# Shaping a minibinder for an archaeal nucleotidyltransferase domain protein

A loop tyrosine, offering both an aromatic face and a hydroxyl group, marked the binding site on the target, an archaeal kanamycin nucleotidyltransferase C-terminal domain-containing protein.

Target sequence: MAEKLEKAVAENDRADFTEELRWAAETVTESLAAVRNAHLKRDQRDLRTRAFYMAWDTARVVFLYNRRYVLTTSWFWKQLFECRDQPRGFRKLVDVVAGFEKSTDSELLDAAEELWRETILMVERRGISLESKDISV

Starting minibinder, 69 residues: SYFFFPDSPLIRRTVEAGNEVLRRSPGLSEQTVAEKLAATHMKALASAEGKERKMLLLAAKAQLERARS

Backbone model:
């Protein structure tokens, strides 16, 4: 029983998560578009809501990139920041984008743009082509 | 939509079941919490196929690594 599970886990180390990672990264691009739109409309509540969702979408990319599964959302941020591979400046950017650090609306948008850019760069360094990285909003 | 469960009712129900177990069992050590959450994921793994199986095997790996610590 346990030996069969260990074998399946080891075989899964070679599983391909490219499609899952590509779609997760494309979702971040779509969430950034929503953040940009909320900022243009000067809708502060929508801006902060969309930015938080974007931070969640970015976390999905990082967890998939690191092949890590979060057993409970109570550990979400702790486990996220423990990942070996992260976008450059990830913790500081996430703290602003997710609303854990105070920011002006302009500072929030700048952080969201940088978070998106660094996340896409990380994914592309693995050789994954992202068809929607230039999606206009 | 939930972060770990992009369109997977099985994974969503699995995490919700684990959260319920934690809610009923306050004060547990981190290791005991991980064991209980892993148990809910191993139950789901028995019926999992395709991308859900790939994801649940990541949870199994995390538990096996904790057991070896």
């Amino acid at each position: 029983m346990a030996e069969k599970l260990e074998k399946a886990v080891a075989e899964n180390d070679r599983a391909d998560f490219t499609e899952e990672l590509r779609w997760a990264a494309e979702t971040v691009t779509e969430s950034l578009a929503a953040v940009r739109n909320a900022h243009l409309k000067r809708d502060q509540r929508d801006l902060r809501t969309r930015a938080f969702y974007m931070a969640w979408d970015t976390a999905r990319v990082v967890f998939l990139y690191n092949r890590r599964y979060v057993l409970t959302t109570s550990w979400f941020w702790k486990q996220l920041f423990e990942c070996r591979d992260q976008p450059r400046g990830f913790r500081k950017l996430v703290d602003v984008v997710a609303g854990f650090e105070k920011s002006t609306d302009s500072e929030l948008l700048d952080a969201a743009e940088e978070l998106w850019r660094e996340t896409i760069l990380m994914v592309e360094r693995r050789g994954i082509s992202l068809e929607s990285k230039d999606i206009s909003v | 939509s939930y972060f770990f469960f992009p369109d997977s009712p099985l994974i969503r129900r699995t995490v919700e079941a684990g959260n319920e177990v934690l809610r009923r069992s306050p004060g547990l050590s981190e290791q005991t919490v991980a064991e209980k959450l892993a148990a809910t994921h191993m139950k789901a793994l028995a019926s999992a196929e395709g991308k859900e199986r790939k994801m649940l095997l990541l949870a199994a790996k995390a538990q096996l690594e904790r057991a070896r610590s």

That tyrosine, target Tyr69, met the second and third helices of the starting binder, while the binder's N-terminal loop lay against target Trp56, Arg60 and Phe63. All structures and outcomes described here were computed, and none was tested in the laboratory. In each trial, mutations were made in the best binder so far, called the template.

## Trial 1: Tyr2Phe + Asn19Asp

Binder Tyr2, in the N-terminal loop, grazed target Arg60, and binder Asn19, in helix 1, hydrogen-bonded to target Thr72. Together the mutations were predicted to improve binding, and both were kept. In a shifted pose, Phe2 made a backbone hydrogen bond to Arg60, while Asp19 hydrogen-bonded to the side chain and backbone of target Thr73. A carboxylate suits such donors, but either mutation could have been responsible.

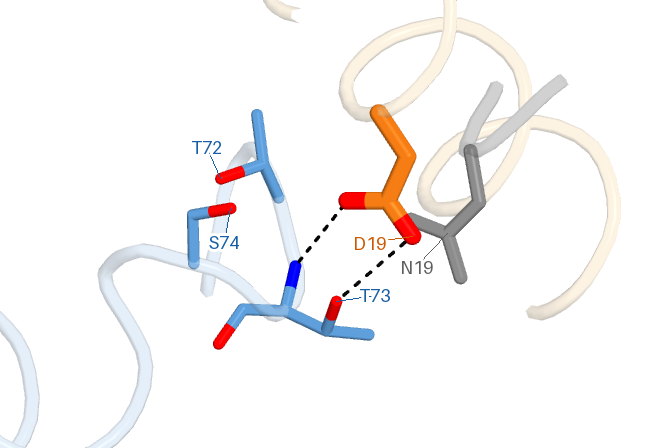
Asn19Asp beside target Thr72, Thr73 and Ser74, with the old side chain gray, the new one orange and target residues blue. Only one of the repeated predictions is pictured each time, with dashes for its possible hydrogen bonds; the text follows the consensus of the predictions, so the two can differ.

## Trial 2: Phe5Leu

Phe5, in the binder's loop, rested against target Arg60, Leu64 and Tyr69. The leucine variant scored below the template. Of those partners it retained only Tyr69, suggesting that the smaller side chain could not span the patch.

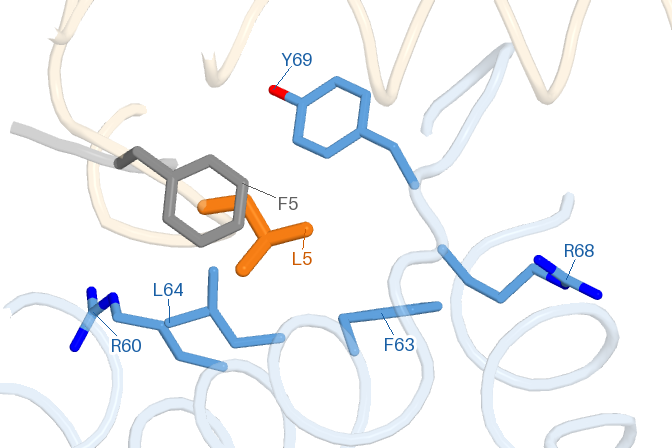
Phe5Leu with target Arg60, Leu64 and Tyr69.

## Trial 3: Leu58Phe

From helix 3, binder Leu58 contacted target Phe17 and Arg67. Phenylalanine was predicted to impair binding severely. The ring also reached target Leu64, Arg68 and Tyr69, but helices 1 and 2 lost contacts with target Val70, Leu71 and Thr72. Its bulk may have kept the rest of the binder from seating.

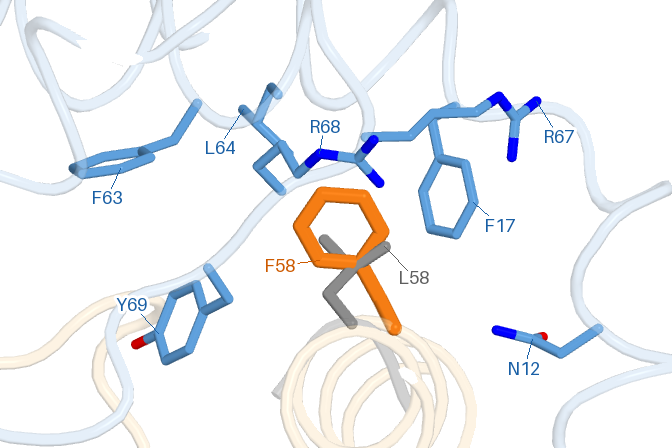
Leu58Phe among target Phe17, Leu64, Arg67 and Tyr69.

## Trial 4: Leu45Met

Binder Leu45, in helix 2, only brushed target Leu5 and Ala8. The methionine variant was expected to be a much weaker binder. Met45 found no stable partner, and binder Ile11 and Val15 lost touch with target Tyr69. The branched leucine may have helped to position the helices.

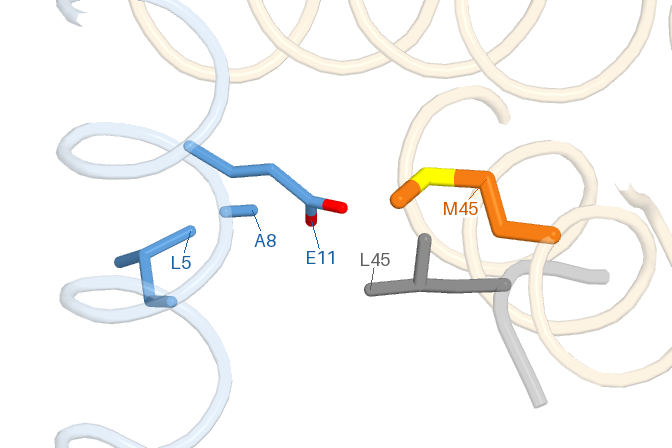
Leu45Met near target Leu5, Ala8 and Glu11.

## Trial 5: His41Tyr

In the template, His41 of helix 2 had no lasting contact with the target. The tyrosine variant scored above the template and replaced it. Tyr41 lay against target Leu5, and a change of pose let binder Glu35 hydrogen-bond to the backbone of target Ala2. The larger ring probably favored docking against the target's first helix.

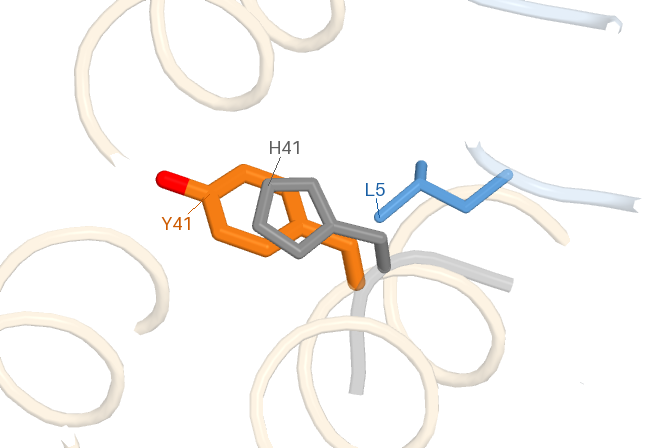
His41Tyr beside target Leu5, with the old binder laid onto the new pose.

## Trial 6: Pro9Glu

Binder Pro9, in helix 1, lacked a stable target partner. Replacing it was predicted to impair binding. Glu9 had no partner either, but the binder moved and its Phe4 lost target Arg60 and Phe63. Proline's rigidity may have helped to orient the preceding loop.

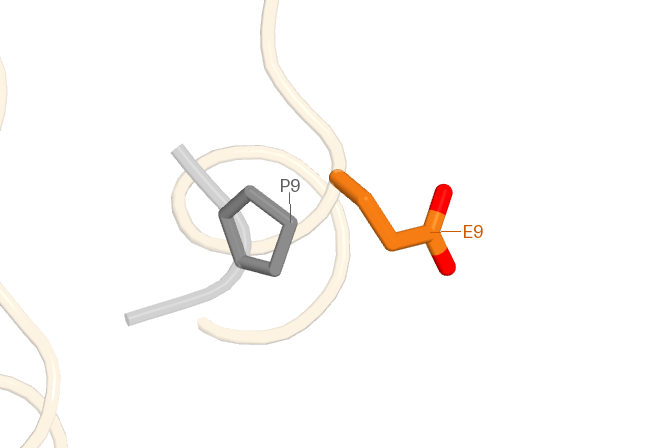
Pro9Glu, with no target residue near enough to draw.

## Trial 7: Leu28Glu

Leu28, in the loop between the binder's first two helices, did not consistently touch the target. The glutamate variant scored below the template. Glu28 also stayed clear of the target, while the pose changed and binder Glu35 lost its hydrogen bond to target Ala2. Local contacts did not explain the result.

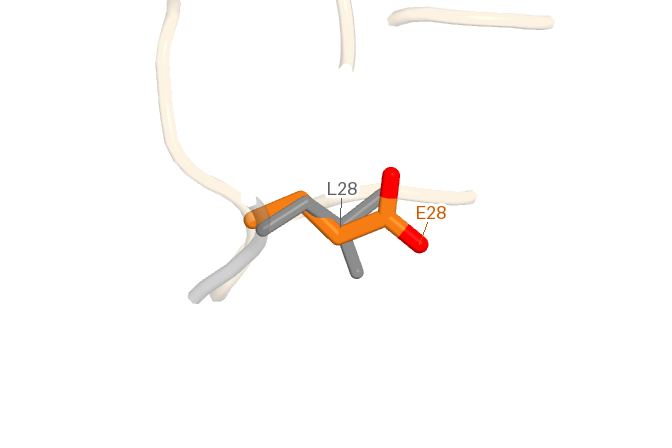
Leu28Glu, with the old binder laid onto the new pose and no target residue in drawing range.

## Trial 8: Ala62Phe

Binder Ala62, in helix 3, sat against target Leu71. With phenylalanine there, the design was expected to be a far weaker binder. The ring met target Arg68, Val70 and Gln79 instead, and binder Glu35 parted from target Ala2 as the pose shifted. There was probably too little room for a ring in the original pose.

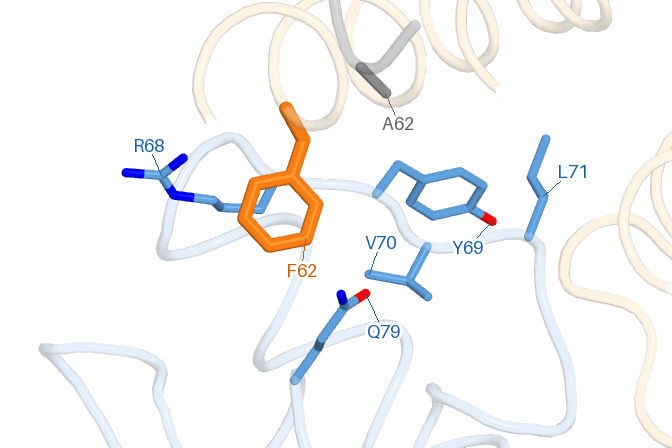
Ala62Phe with target Arg68, Val70, Leu71 and Gln79.

## Trial 9: Leu58Ser

Binder Leu58 now lay among target Phe17, Arg67 and Tyr69. The serine variant scored far below the template. Ser58 kept Tyr69 and hydrogen-bonded to the backbone of Arg67, but no longer reached Phe17. Taken with Leu58Phe, this suggested a need for a nonpolar side chain of about leucine's size.

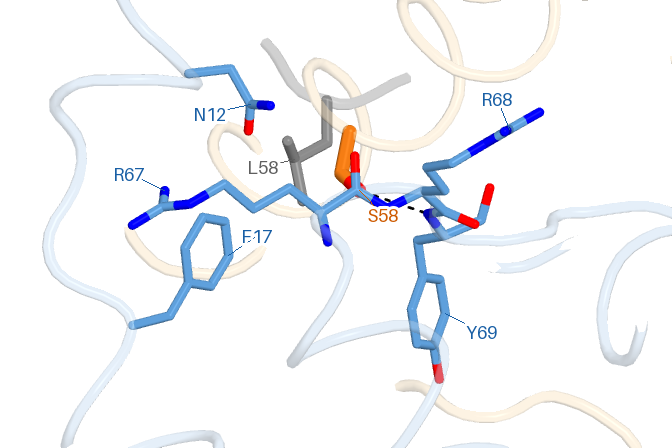
Leu58Ser with target Phe17, Arg67 and Tyr69.

## Trial 10: Phe2Met + Phe5Ile

In the binder's loop, Phe2 touched target Thr73 and Phe5 touched target Tyr69. The pair of mutations was predicted to impair binding. Neither new side chain held a target contact, and in the altered pose binder Phe4 lost target Arg60 and Phe63. Flat rings may have seated this loop better, although the two effects could not be separated.

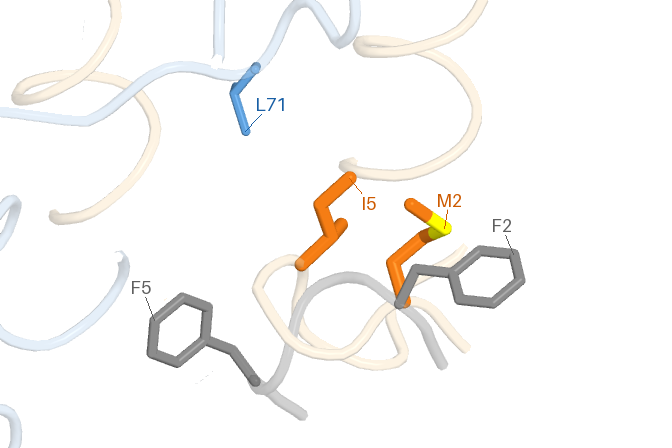
Phe2Met + Phe5Ile with target Leu71, the old binder laid onto the new pose.

## Trial 11: Glu35Met

Binder Glu35, in helix 2, contacted target Met1 and Ala2 and hydrogen-bonded to the latter's backbone. Methionine was predicted to impair binding greatly. Met35 made no lasting contact, the pose moved, and binder Ala38 lost target Met1. A carboxylate suits the free backbone NH groups at the start of a helix, and methionine probably could not replace that anchor.

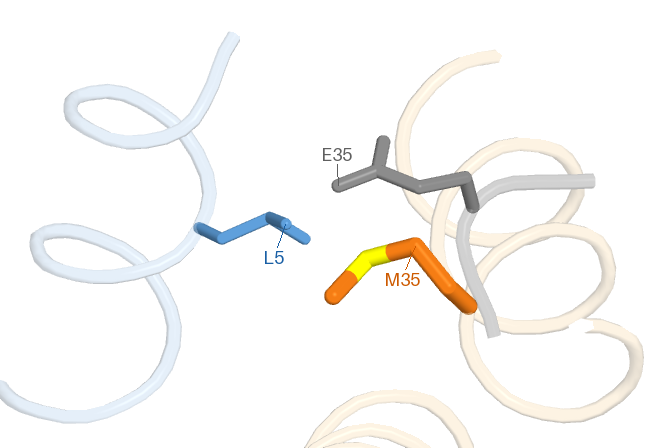
Glu35Met with target Leu5, the old binder laid onto the new pose.

## Trial 12: Met42Glu

Met42, in the binder's second helix, leaned on target Met1, Lys4 and Leu5. The glutamate variant was expected to be a stronger binder and became the template. Yet Glu42 only skimmed Met1, and binder Tyr41 lost target Leu5, so the contacts did not account for the gain. A negative charge near target Lys4 may have helped, although no salt bridge appeared.

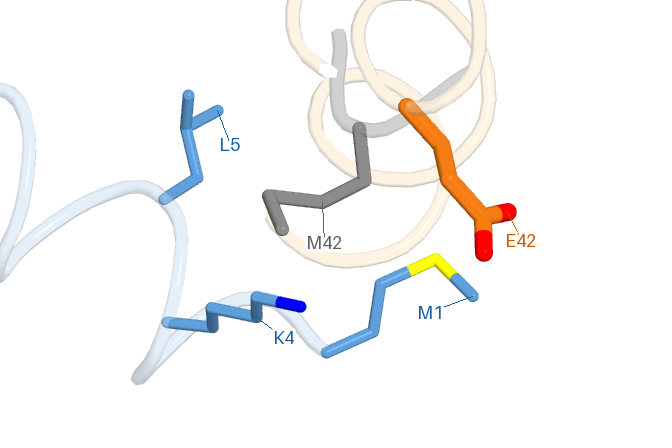
Met42Glu beside target Met1, Lys4 and Leu5.

## Trial 13: Ala34Leu + Ala62Met

Binder Ala34, in helix 2, lightly touched target Ala2 and Glu6, and binder Ala62 met target Leu71. The double mutant scored far below the template. Leu34 grazed Leu71, Met62 spread across target Arg68, Tyr69, Leu71 and Gln79, and binder Glu35 lost its hydrogen bond. Crowding at position 62 would fit the Ala62Phe result, but Leu34 may also have contributed.

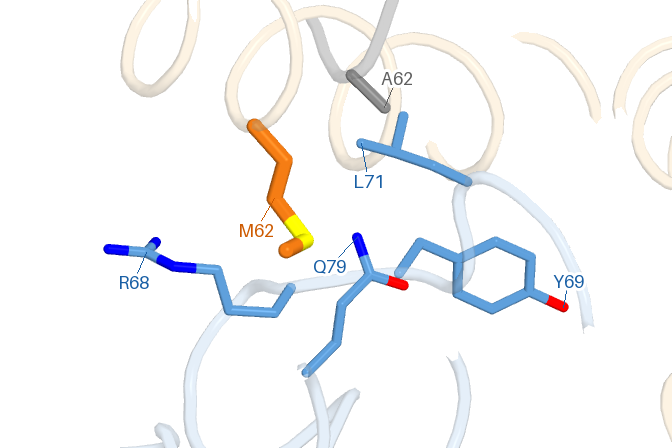
Ala62Met with target Arg68, Tyr69, Leu71 and Gln79.

## Trial 14: Glu35Leu + Lys54Arg

Binder Glu35 held the target's N-terminus. Binder Lys54, in helix 3, touched target Ala15 and Phe17, made a salt bridge with target Glu20, and hydrogen-bonded to target Asn12 and Asp16. The mutant was expected to be a weaker binder. Leu35 merely rested on target Ala2, while Arg54 kept the lysine's contacts except the bond to the Asp16 backbone. Each position thus lost a hydrogen bond, and either loss could have mattered.

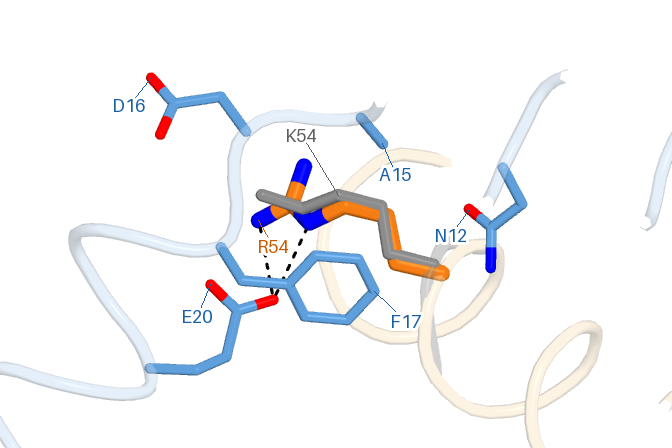
Lys54Arg among target Asn12, Ala15, Asp16, Phe17 and Glu20.

## Trial 15: Ala38Ser + Ala59Met

Binder Ala38, in helix 2, nestled against target Met1, Ala2 and Leu5, and binder Ala59, in helix 3, against target Tyr69. This combination was predicted to impair binding. Met59 retained Tyr69, but Ser38 and binder Glu35 both came away from the target's N-terminus. A hydroxyl may have suited that nonpolar spot poorly, though neither mutation was tried alone.

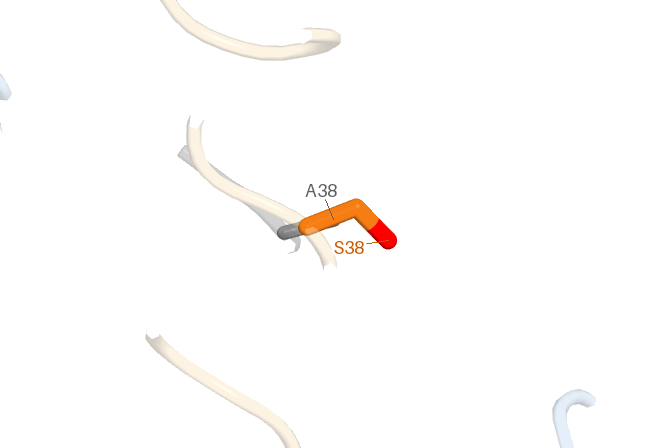
Ala38Ser, with the old binder laid onto the new pose and no target residue close enough to show.

## Trial 16: Leu57Pro

Binder Leu57, in helix 3, lay along target Ala8, Val9 and Asn12. The proline variant scored far below the template. Pro57 lost Ala8, and binder Lys51 and Glu35 lost target Glu20 and Ala2, respectively. Lacking a backbone NH, proline probably distorted the helix as well as shrinking the contact.

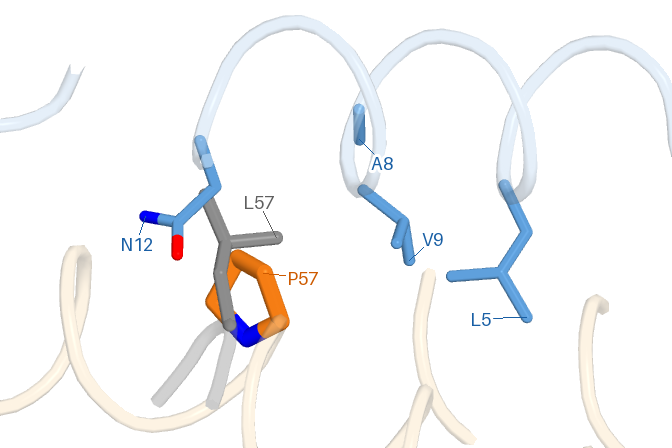
Leu57Pro with target Leu5, Ala8, Val9 and Asn12.

## Trial 17: Phe4Gln

Phe4, in the binder's loop, was surrounded by target Trp56, Ala59, Arg60, Phe63, Val70 and Phe76, and made a backbone hydrogen bond to Arg60. The glutamine variant scored about level with the template, which was retained. Gln4 touched only target Tyr69, and the contacts did not explain why leaving the pocket cost so little.

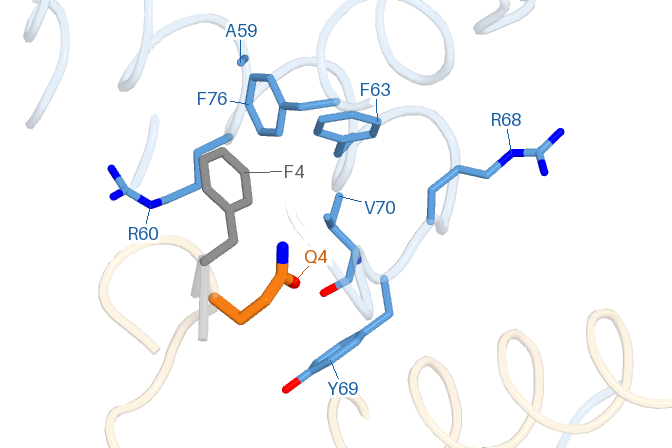
Phe4Gln with target Arg60, Phe63, Tyr69 and Phe76.

## The final design

The best design carried Tyr2Phe + Asn19Asp + His41Tyr + Met42Glu. It was expected to be a much stronger binder than the starting design, and its interface was predicted with confidence.

Final sequence: SFFFFPDSPLIRRTVEAGDEVLRRSPGLSEQTVAEKLAATYEKALASAEGKERKMLLLAAKAQLERARS

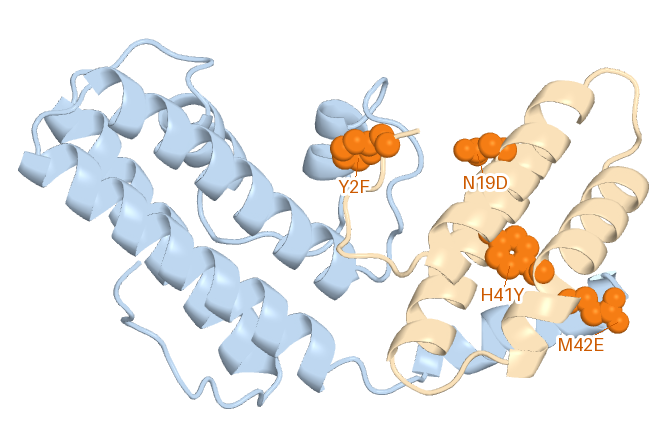
The final complex, with the target pale blue, the binder pale orange and the side chains that differ from the start as orange spheres.

## What this target wants from a binder

The predictions favored an interface built on binder helix 3. It placed a medium-sized nonpolar side chain, Leu58, against target Phe17, Arg67 and Tyr69, another, Leu57, along the target's first helix, and a small one, Ala62, against target Leu71. Binder Lys54 and Lys61 supplied positive charges for target Glu20 and Asp13.

On helix 2, the predictions favored a hydrogen bond acceptor, Glu35, and probably a small nonpolar residue, Ala38, at the target's N-terminus. Binder Tyr41 and Glu42 were also preferred, despite having little direct contact in the end. In the binder's N-terminal loop, an aromatic ring at position 5 suited the patch around target Tyr69, whereas position 4 tolerated glutamine.

The changes to avoid, as modelled, were bulk at binder position 62, a large ring or small polar residue at 58, proline at 57 and a nonpolar replacement at 35. Substituting binder Pro9, Leu28 or Leu45 was also unfavorable, although they had little or no contact with the target. Extra contacts at one residue were a poor guide when the rest of the interface loosened.